The starting design is a 77-residue minibinder that lays its first and fourth helices against the target, anthranilate synthase component 2. Every judgment of binding here, like every structure, comes from computation rather than experiment.

Target sequence: MLLLIDNYDSFTYNLVHYLGELGAELDVRRNDSLTVEEAMALRPEGIVLSPGPCDPDKAGICLPLIDAAAKAAVPLMGVCLGHQAIGQPFGGTVVRAPVPMHGKVDRMFHQGRGVLKDLPSPFRATRYHSLIVERATLPACLEVTGETEDGLIMALSHRELPIHGVQFHPESIESEHGHKILENFLNTTRRLETAA

Starting binder sequence: GREFLDYFLDIFREFMEKYFRDMPGFDEMLNDFEEAFENGDFERVEELIDKYGEGDEDLYDIFLYYFFRFEYIYRHR

In silico complex, binder last:
């Protein structure tokens, strides 16, 4: 079972459908409807943090849940707001983007690492955000796995833990390879099941 | 589709009720936005953002966030 933390975002609708089409069993909870202890007591095989309004400090349990997942080595993926939230617990900074994006399809450049494994570079994906993870303060334990042509962080992964983020929206119908990206994440949870 | 719009409306209502229900004129504001969203009335939504977001940058930003989500839903309906 995947635990999906819904940050009050309509794109969670698509995210749930994409993950469901890939065979995931989902438990969807609002970011303020449970504690970290209650979330971890569900014994999730993986955690997904949805997009949402505002910033990571206003995203309910997302920040402390990332810490708990890291300590328990539970696979975790953050999308948009959830990606930004990953940047903070490890010592990074979330700042305003140079230009806010309101649904622009842009090119994502990468080297096929993390959840971008086996994807062509570049590929097109939808950006809906006014905030970004700042590169200058990115902690050493986080690796940039994807970026725009001008170097804005669009994807990141923890170098040792199964923790991944994408700033763009793989669940948008205008994004290429959204199902493959989500499948790449799910495979990290399914490897645990197979090994057992 | 219609289910996507219904999900959006539920999310918008729940968020606004959770965090802003004590604001003056909340019930009128919520009804105005929901009617405009249901009617696909982009111009009215922009007017409501200006009307209810005046003098509150955080609230204005939240309204813009949901406006762009609504625009996506409508464009792909």
């Amino acid at each position: 079972m995947l635990l999906l933390i819904d940050n009050y975002d309509s794109f969670t609708y698509n995210l749930v459908h994409y993950l469901g089409e890939l065979g995931a069993e989902l438990d969807v909870r609002r970011n303020d409807s449970l504690t970290v202890e209650e979330a971890m007591a569900l014994r999730p095989e993986g955690i997904v943090l949805s997009p949402g309004p505002c910033d990571p400090d206003k995203a309910g349990i997302c920040l402390p849940l990332i810490d708990a997942a890291a300590k328990a080595a539970v696979p975790l993926m953050g999308v948009c707001l959830g990606h930004q939230a990953i940047g903070q617990p490890f010592g990074g900074t979330v700042v305003r983007a140079p230009v806010p994006m309101h649904g622009k399809v842009d090119r994502m450049f990468h080297q096929g690492r993390g959840v971008l494994k086996d994807l062509p570079s570049p590929f097109r994906a939808t950006r809906y955000h006014s905030l970004i993870v700042e590169r200058a303060t990115l902690p050493a334990c986080l690796e940039v796995t994807g970026e725009t042509e001008d170097g804005l962080i669009m994807a990141l992964s923890h170098r040792e833990l199964p923790i991944h983020g994408v700033q763009f929206h793989p669940e948008s119908i205008e994004s290429e390879h959204g199902h493959k990206i989500l499948e790449n994440f799910l495979n990290t949870t399914r490897r645990l099941e197979t090994a057992a | 589709g219609r289910e996507f719009l219904d999900y959006f409306l539920d999310i918008f209502r729940e968020f606004m009720e959770k965090y802003f229900r004590d604001m003056p004129g909340f019930d009128e504001m919520l009804n105005d936005f929901e009617e405009a969203f249901e009617n696909g009335d982009f111009e009215r939504v922009e007017e409501l953002i200006d009307k209810y977001g005046e003098g509150d940058e955080d609230l204005y930003d939240i309204f813009l966030y949901y406006f762009f989500r609504f625009e996506y839903i409508y464009r792909h309906r």

Helix 1 runs along the target's Tyr8, Asp9, Ser10 and Tyr13, with polar links to Asp6, Arg30 and Asp32. Helix 4 covers the target's loop from Gly52 to Cys54, pairs with Arg96, and continues past His102, Tyr128 and Phe11 to Ile173 and Glu174. Each design is built from and compared with the best so far, called the reference, which is initially this starting sequence.

Under Y7A, I62E and Y65Q together, predicted binding is severely impaired. In the reference, binder Tyr7 hydrogen-bonds to target Asp6, binder Ile62 rests on target Cys54, and binder Tyr65 covers target Gly52 and Pro53 while hydrogen-bonding to Asp9. The new design cannot be placed reliably on the target. Stripping hydrophobic surface from both helices may be too much, but no single substitution can be blamed.

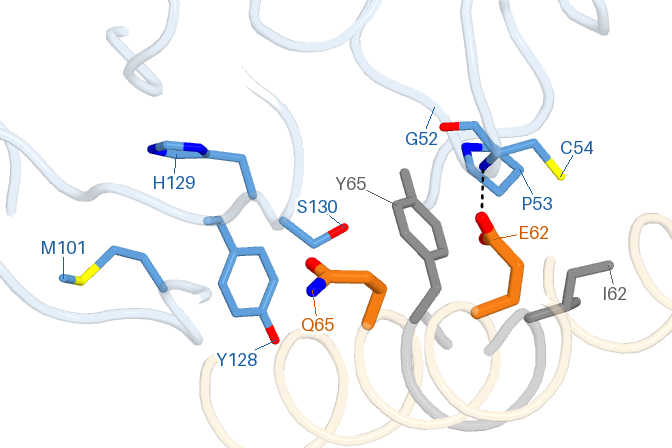
Y65Q and I62E near target Gly52, Pro53, Cys54 and Tyr128, with old side chains gray, new ones orange and target residues blue. Only one of the repeated predictions is pictured each time, with dashes for its possible hydrogen bonds; only those that persist from model to model count as bonds in the text.

Relative to the reference, the design with F8Y, E14R and F68I is predicted to bind worse. Binder Glu14 forms a salt bridge with target Arg30, so arginine here turns attraction into likely repulsion. The binder's new Tyr8 adds a hydrogen bond to the target's Ser10 backbone, and its Ile68 still meets target His102 and Tyr128, though without a ring. Both the charge reversal and the lost ring are plausible causes.

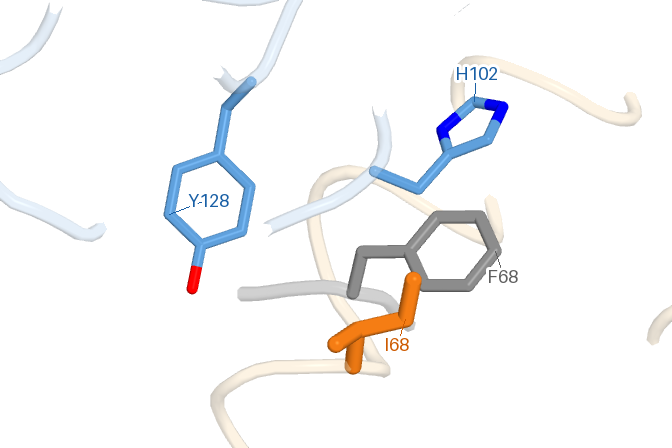
F68I beside target His102 and Tyr128.

If the binder undergoes L9M, the complex is expected to form about as readily. Neither leucine nor methionine at this helix 1 position makes lasting contact with the target, so there is little to gain or lose.

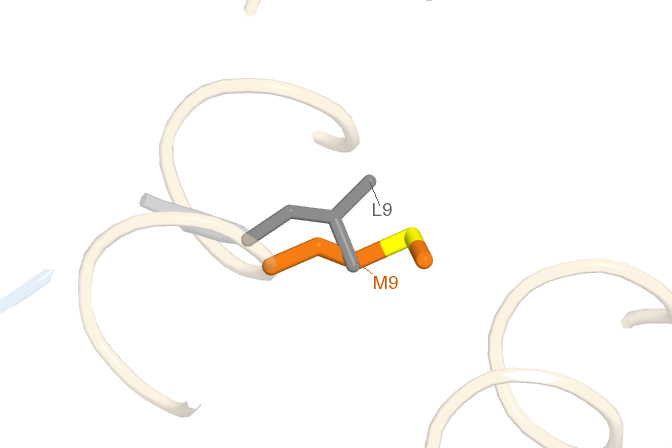
L9M, with no target residue near enough to be drawn.

Judged against the reference, combining F15L, Y65H and Y72F confers essentially no change in predicted binding. Binder Leu15 keeps the phenylalanine's contacts with target Tyr8 and Pro53. Binder His65 still hydrogen-bonds to target Asp9 but loses the bond to the Gly52 backbone. Binder Phe72 stays on target Phe11, giving up Tyr128 and a hydrogen bond to the Ile173 backbone. Those bonds look dispensable, although gains and losses could be cancelling.

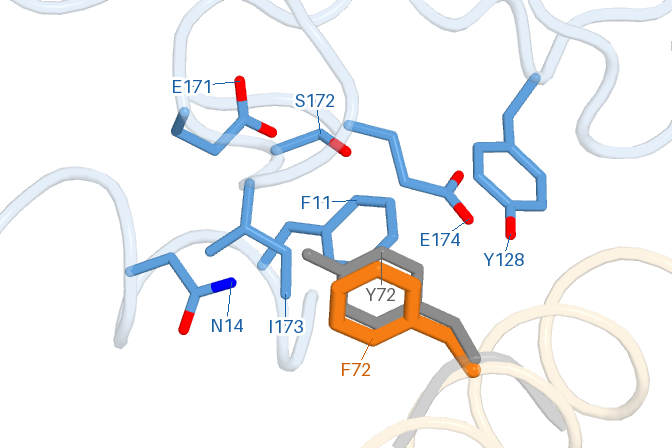
Y72F among target Phe11, Tyr128, Ile173 and Glu174.

With F68Y, predicted binding improves over the reference. Both rings lie against target His102 and Tyr128, and elsewhere binder Lys18 gains contact with target Asp32. A hydroxyl could suit the polar surroundings of a histidine, but no new hydrogen bond appears here, so the contacts do not really explain the gain. F68Y is carried forward into the new reference.

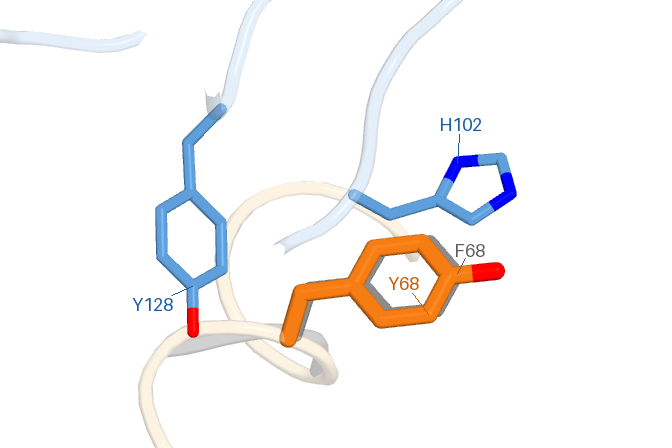
F68Y beside target His102 and Tyr128.

In the event of D61E, predicted affinity stays put. Binder Asp61 forms a salt bridge with target Arg96, and the longer glutamate does the same. The flexible arginine can presumably meet a carboxylate at either distance.

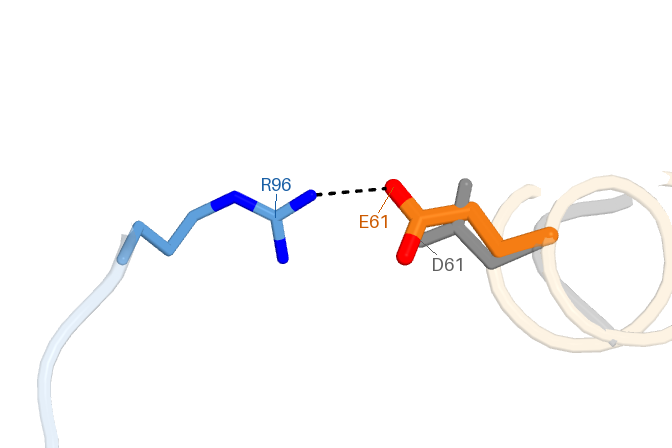
D61E beside target Arg96.

Under Y66F, modelled binding is impaired. Binder Tyr66 lies on target Pro53 and hydrogen-bonds to the backbone of target Tyr8. Phenylalanine keeps the proline contact but cannot make the bond, and helix 1 loses some contacts too. Because only the hydroxyl is removed, this is good evidence that it helps hold the binder in place in the model.

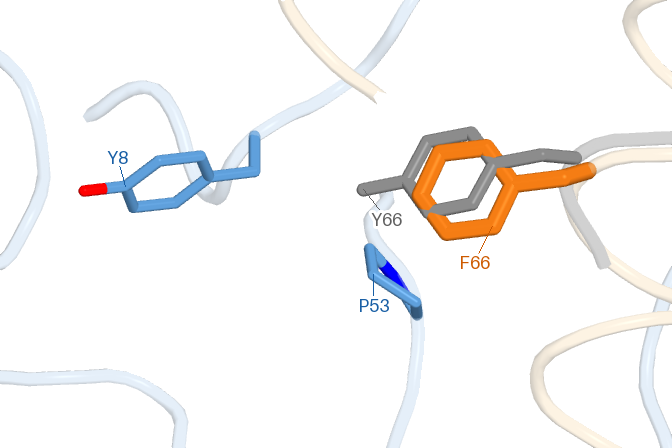
Y66F beside target Tyr8 and Pro53.

Relative to the reference, the design with I62E alone is expected to bind worse. The binder's glutamate still touches target Cys54, as the isoleucine does, but a carboxylate pays to shed water and gains no charged partner here. That likely cost may also contribute to the poor showing of the earlier design containing I62E.

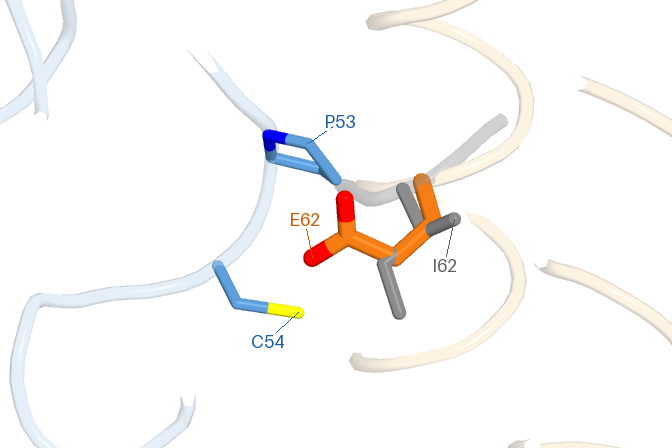
I62E beside target Pro53 and Cys54.

If the binder takes on I11V, Y65F and R69E, the complex is predicted to form more readily. Binder Val11 keeps the isoleucine's contacts with target Tyr8 and Asp9. Binder Phe65 gives up the tyrosine's hydrogen bonds but packs more broadly, against target Asp9, Gly52, Pro53 and Tyr128. At binder position 69, arginine's salt bridge with target Asp9 gives way to a glutamate that hydrogen-bonds to the side chain and backbone of target Ser10. This puts like charges close together, yet the new bonds and packing apparently outweigh that. The credit cannot be divided, and all three substitutions enter the reference.

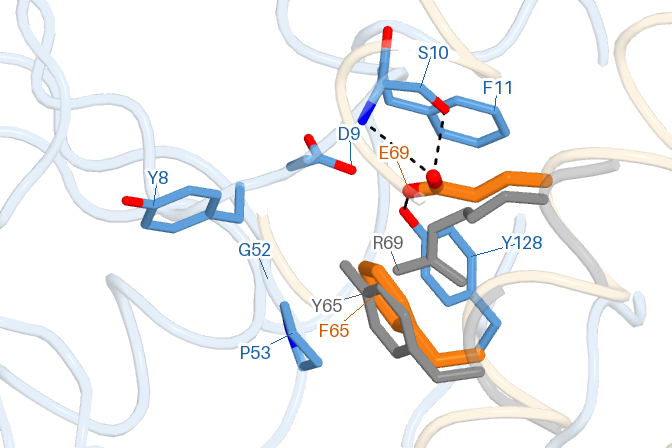
R69E and Y65F near target Asp9, Ser10, Phe11, Pro53 and Tyr128.

Judged against this reference, F15Y leaves predicted binding about the same. Binder Tyr15 retains the phenylalanine's contacts with target Tyr8 and Pro53 but loses Cys54, and its hydroxyl finds no partner on the target.

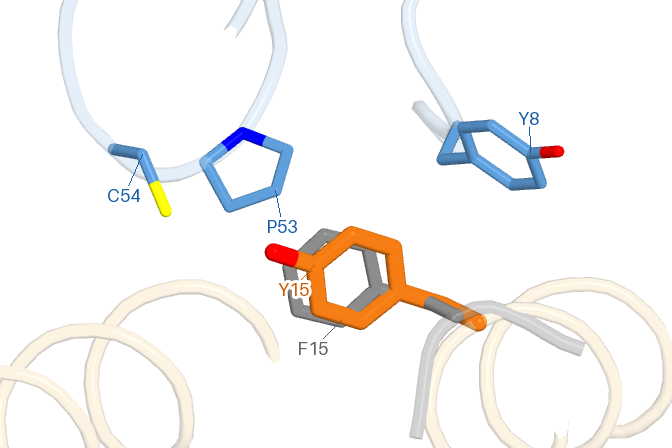
F15Y beside target Tyr8, Pro53 and Cys54.

With Y66M, predicted binding deteriorates. Methionine at this binder position keeps neither the hydrogen bond to the target's Tyr8 backbone nor the packing on Pro53. Nearby, binder Ile62 leaves target Cys54 and binder Glu69 loses part of its hold on target Ser10. Together with Y66F, this suggests that neither a bare ring nor a flexible hydrophobic chain can stand in for the tyrosine.

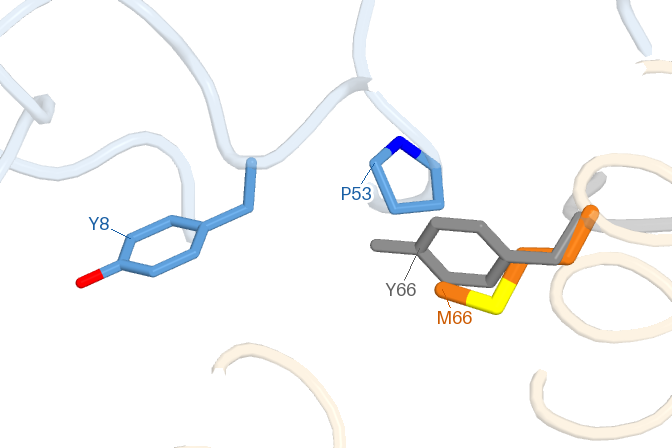
Y66M beside target Tyr8 and Pro53.

In the event of R75H, affinity is expected to hold steady. Binder Arg75 forms a salt bridge with target Glu174, whereas histidine makes no lasting contact. The bridge sits near the end of helix 4, where competition from water may leave it worth little.

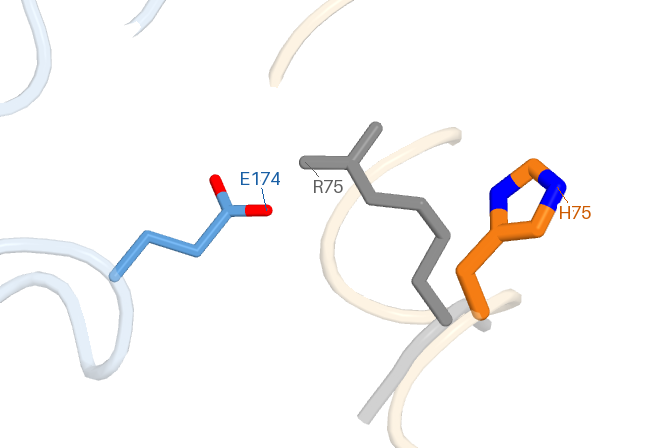
R75H beside target Glu174.

Under Y7W, F8I and F15I, computed binding is impaired. The binder's bulkier Trp7 trades the tyrosine's hydrogen bond to target Asp6 for one to the Ser10 backbone, and loses contact with Tyr13. Binder Ile8 still touches target Ser10, while binder Ile15 keeps target Tyr8 and Pro53 but not Cys54. Binder Phe4 and Val11 also shed contacts, suggesting that helix 1 sits less well overall.

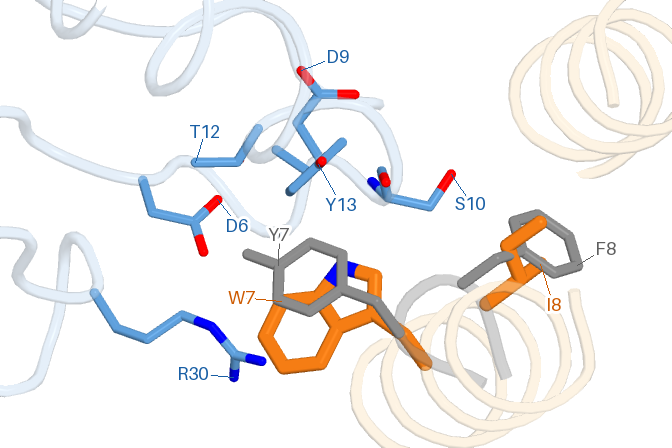
Y7W and F8I near target Asp6, Ser10, Tyr13 and Arg30.

Relative to the reference, the design with F8Y, E14S and K18A is predicted to bind about the same. The binder's Tyr8 rests on target Ser10 as phenylalanine does. Binder Ser14 and Ala18 give up salt bridges to target Arg30 and Asp32, respectively; the serine touches target Tyr8 and the alanine only grazes it. These bridges therefore seem optional. Removing the charge at binder position 14 may be milder than reversing it, though neither change is tested alone.

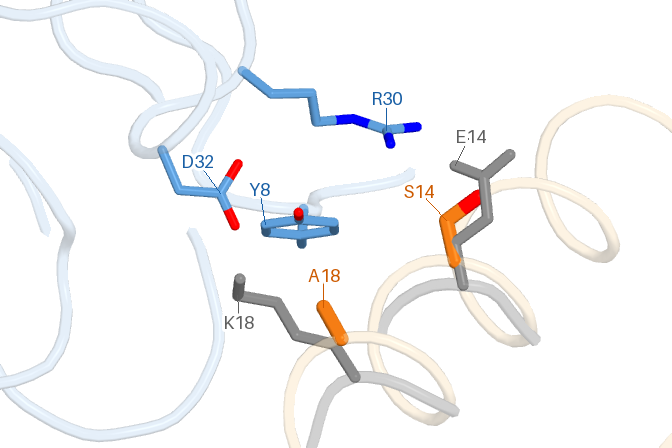
E14S and K18A near target Tyr8, Arg30 and Asp32.

If the binder undergoes F4M, E69V and R75I, the complex is expected to form less readily. Binder Phe4 spreads over target Ser10, Phe11, Tyr13 and Asn14, whereas methionine just brushes Asn14. Binder Val69 keeps target Phe11 but cannot hydrogen-bond to Ser10, and binder Ile75 loses the bridge to target Glu174. Since R75H drops that bridge without evident cost, the other two substitutions are the likelier causes.

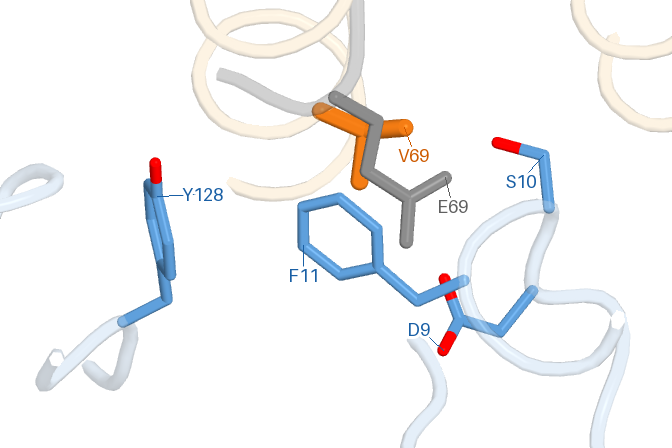
E69V near target Asp9, Ser10, Phe11 and Tyr128.

Judged against the reference, the combination of F4L, F8L and F65V confers no appreciable change in predicted binding. Binder Leu4 retains target Ser10 and Tyr13, and binder Leu8 retains Ser10. Binder Val65 covers less than phenylalanine but stays on target Pro53, and its backbone hydrogen-bonds to target Tyr128. Smaller hydrophobic side chains seem adequate here, perhaps helped by a new hydrogen bond from binder Tyr7 to target Arg30.

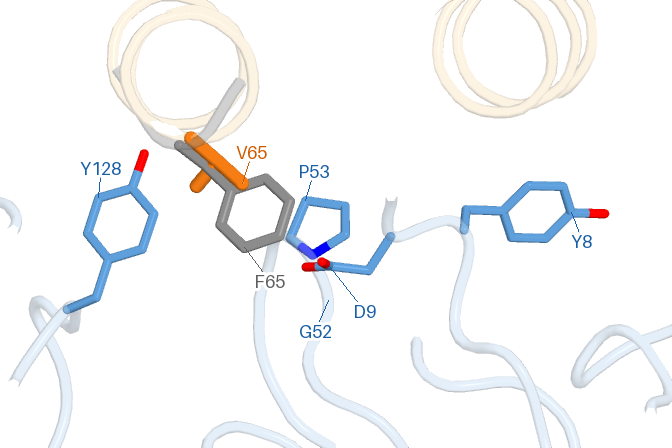
F65V near target Gly52, Pro53 and Tyr128.

With Y72F alone, predicted binding improves over the reference. Binder Tyr72 touches target Phe11, Ser172 and Ile173, and hydrogen-bonds to Asn14 and the Ile173 backbone. Phenylalanine loses those bonds and settles against Phe11 and Glu174. The hydroxyl may not repay the cost of leaving water, though the contacts alone do not explain the gain. Its earlier appearance in a neutral design involves other substitutions and a different reference. Y72F is now carried forward.

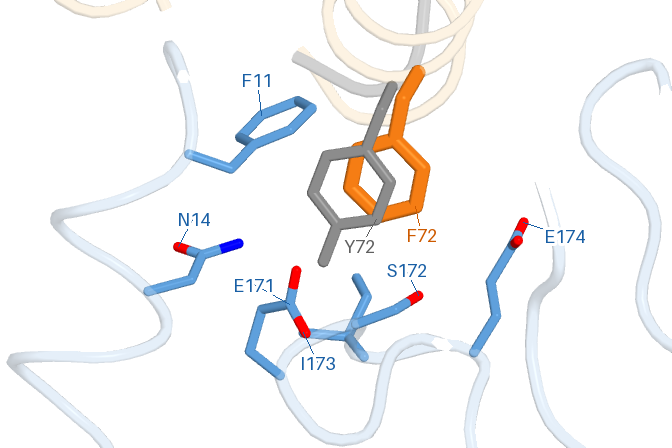
Y72F among target Phe11, Asn14, Ser172, Ile173 and Glu174.

In the event of D10N, F15Y and L30M, affinity is expected to be essentially unchanged. Binder positions 10 and 30 have no lasting target contact before or after. Binder Tyr15 again keeps target Tyr8 and Pro53 while losing Cys54, in line with F15Y alone.

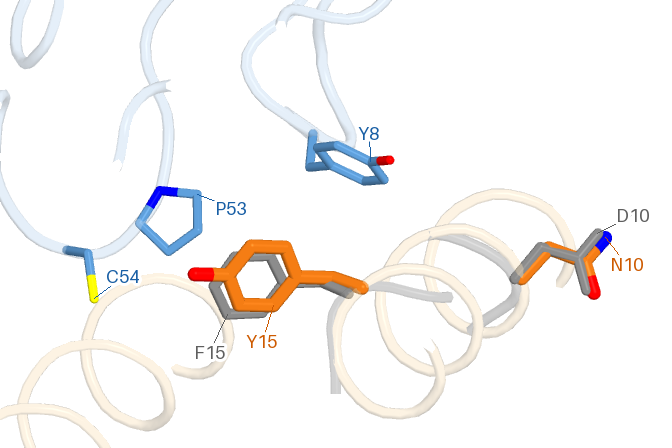
F15Y and D10N, with target Tyr8, Pro53 and Cys54.

The best design overall carries I11V, Y65F, F68Y, R69E and Y72F. It is predicted to bind far better than the start, and its interface is modelled with confidence.

Final binder sequence: GREFLDYFLDVFREFMEKYFRDMPGFDEMLNDFEEAFENGDFERVEELIDKYGEGDEDLYDIFLFYFYEFEFIYRHR

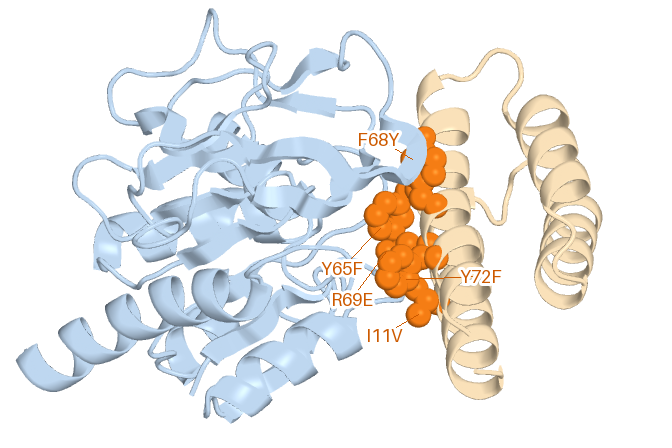
The whole final complex, with the target pale blue, the binder pale orange and side chains that differ from the start as orange spheres.

The predictions favor a binder anchored by helix 4, with hydrophobic packing and selected hydrogen bonds. Binder position 66 wants tyrosine, its ring on target Pro53 and its hydroxyl on the target's Tyr8 backbone. Position 62 prefers isoleucine to an acid against target Cys54. Position 68 favors tyrosine, which in the final model hydrogen-bonds to target His102 and the Met101 backbone, while position 72 favors phenylalanine against target Phe11. Phenylalanine at 65 and glutamate at 69, bonded to target Ser10, are supported only as a group with binder Val11, and position 65 accepts other side chains that stay on target Pro53.

On helix 1, the predictions favor keeping binder Tyr7, since both designs that replace it fare worse, albeit with other changes. Binder positions 4, 8 and 15 accept leucine as well as phenylalanine. The salt bridges from binder positions 14, 18 and 75 appear expendable, and either acid serves at 61. What to avoid is replacing binder Tyr66, pressing a negative charge against target Cys54 and, less certainly, facing target Arg30 with another arginine or giving up the hydrogen bonds to target Ser10.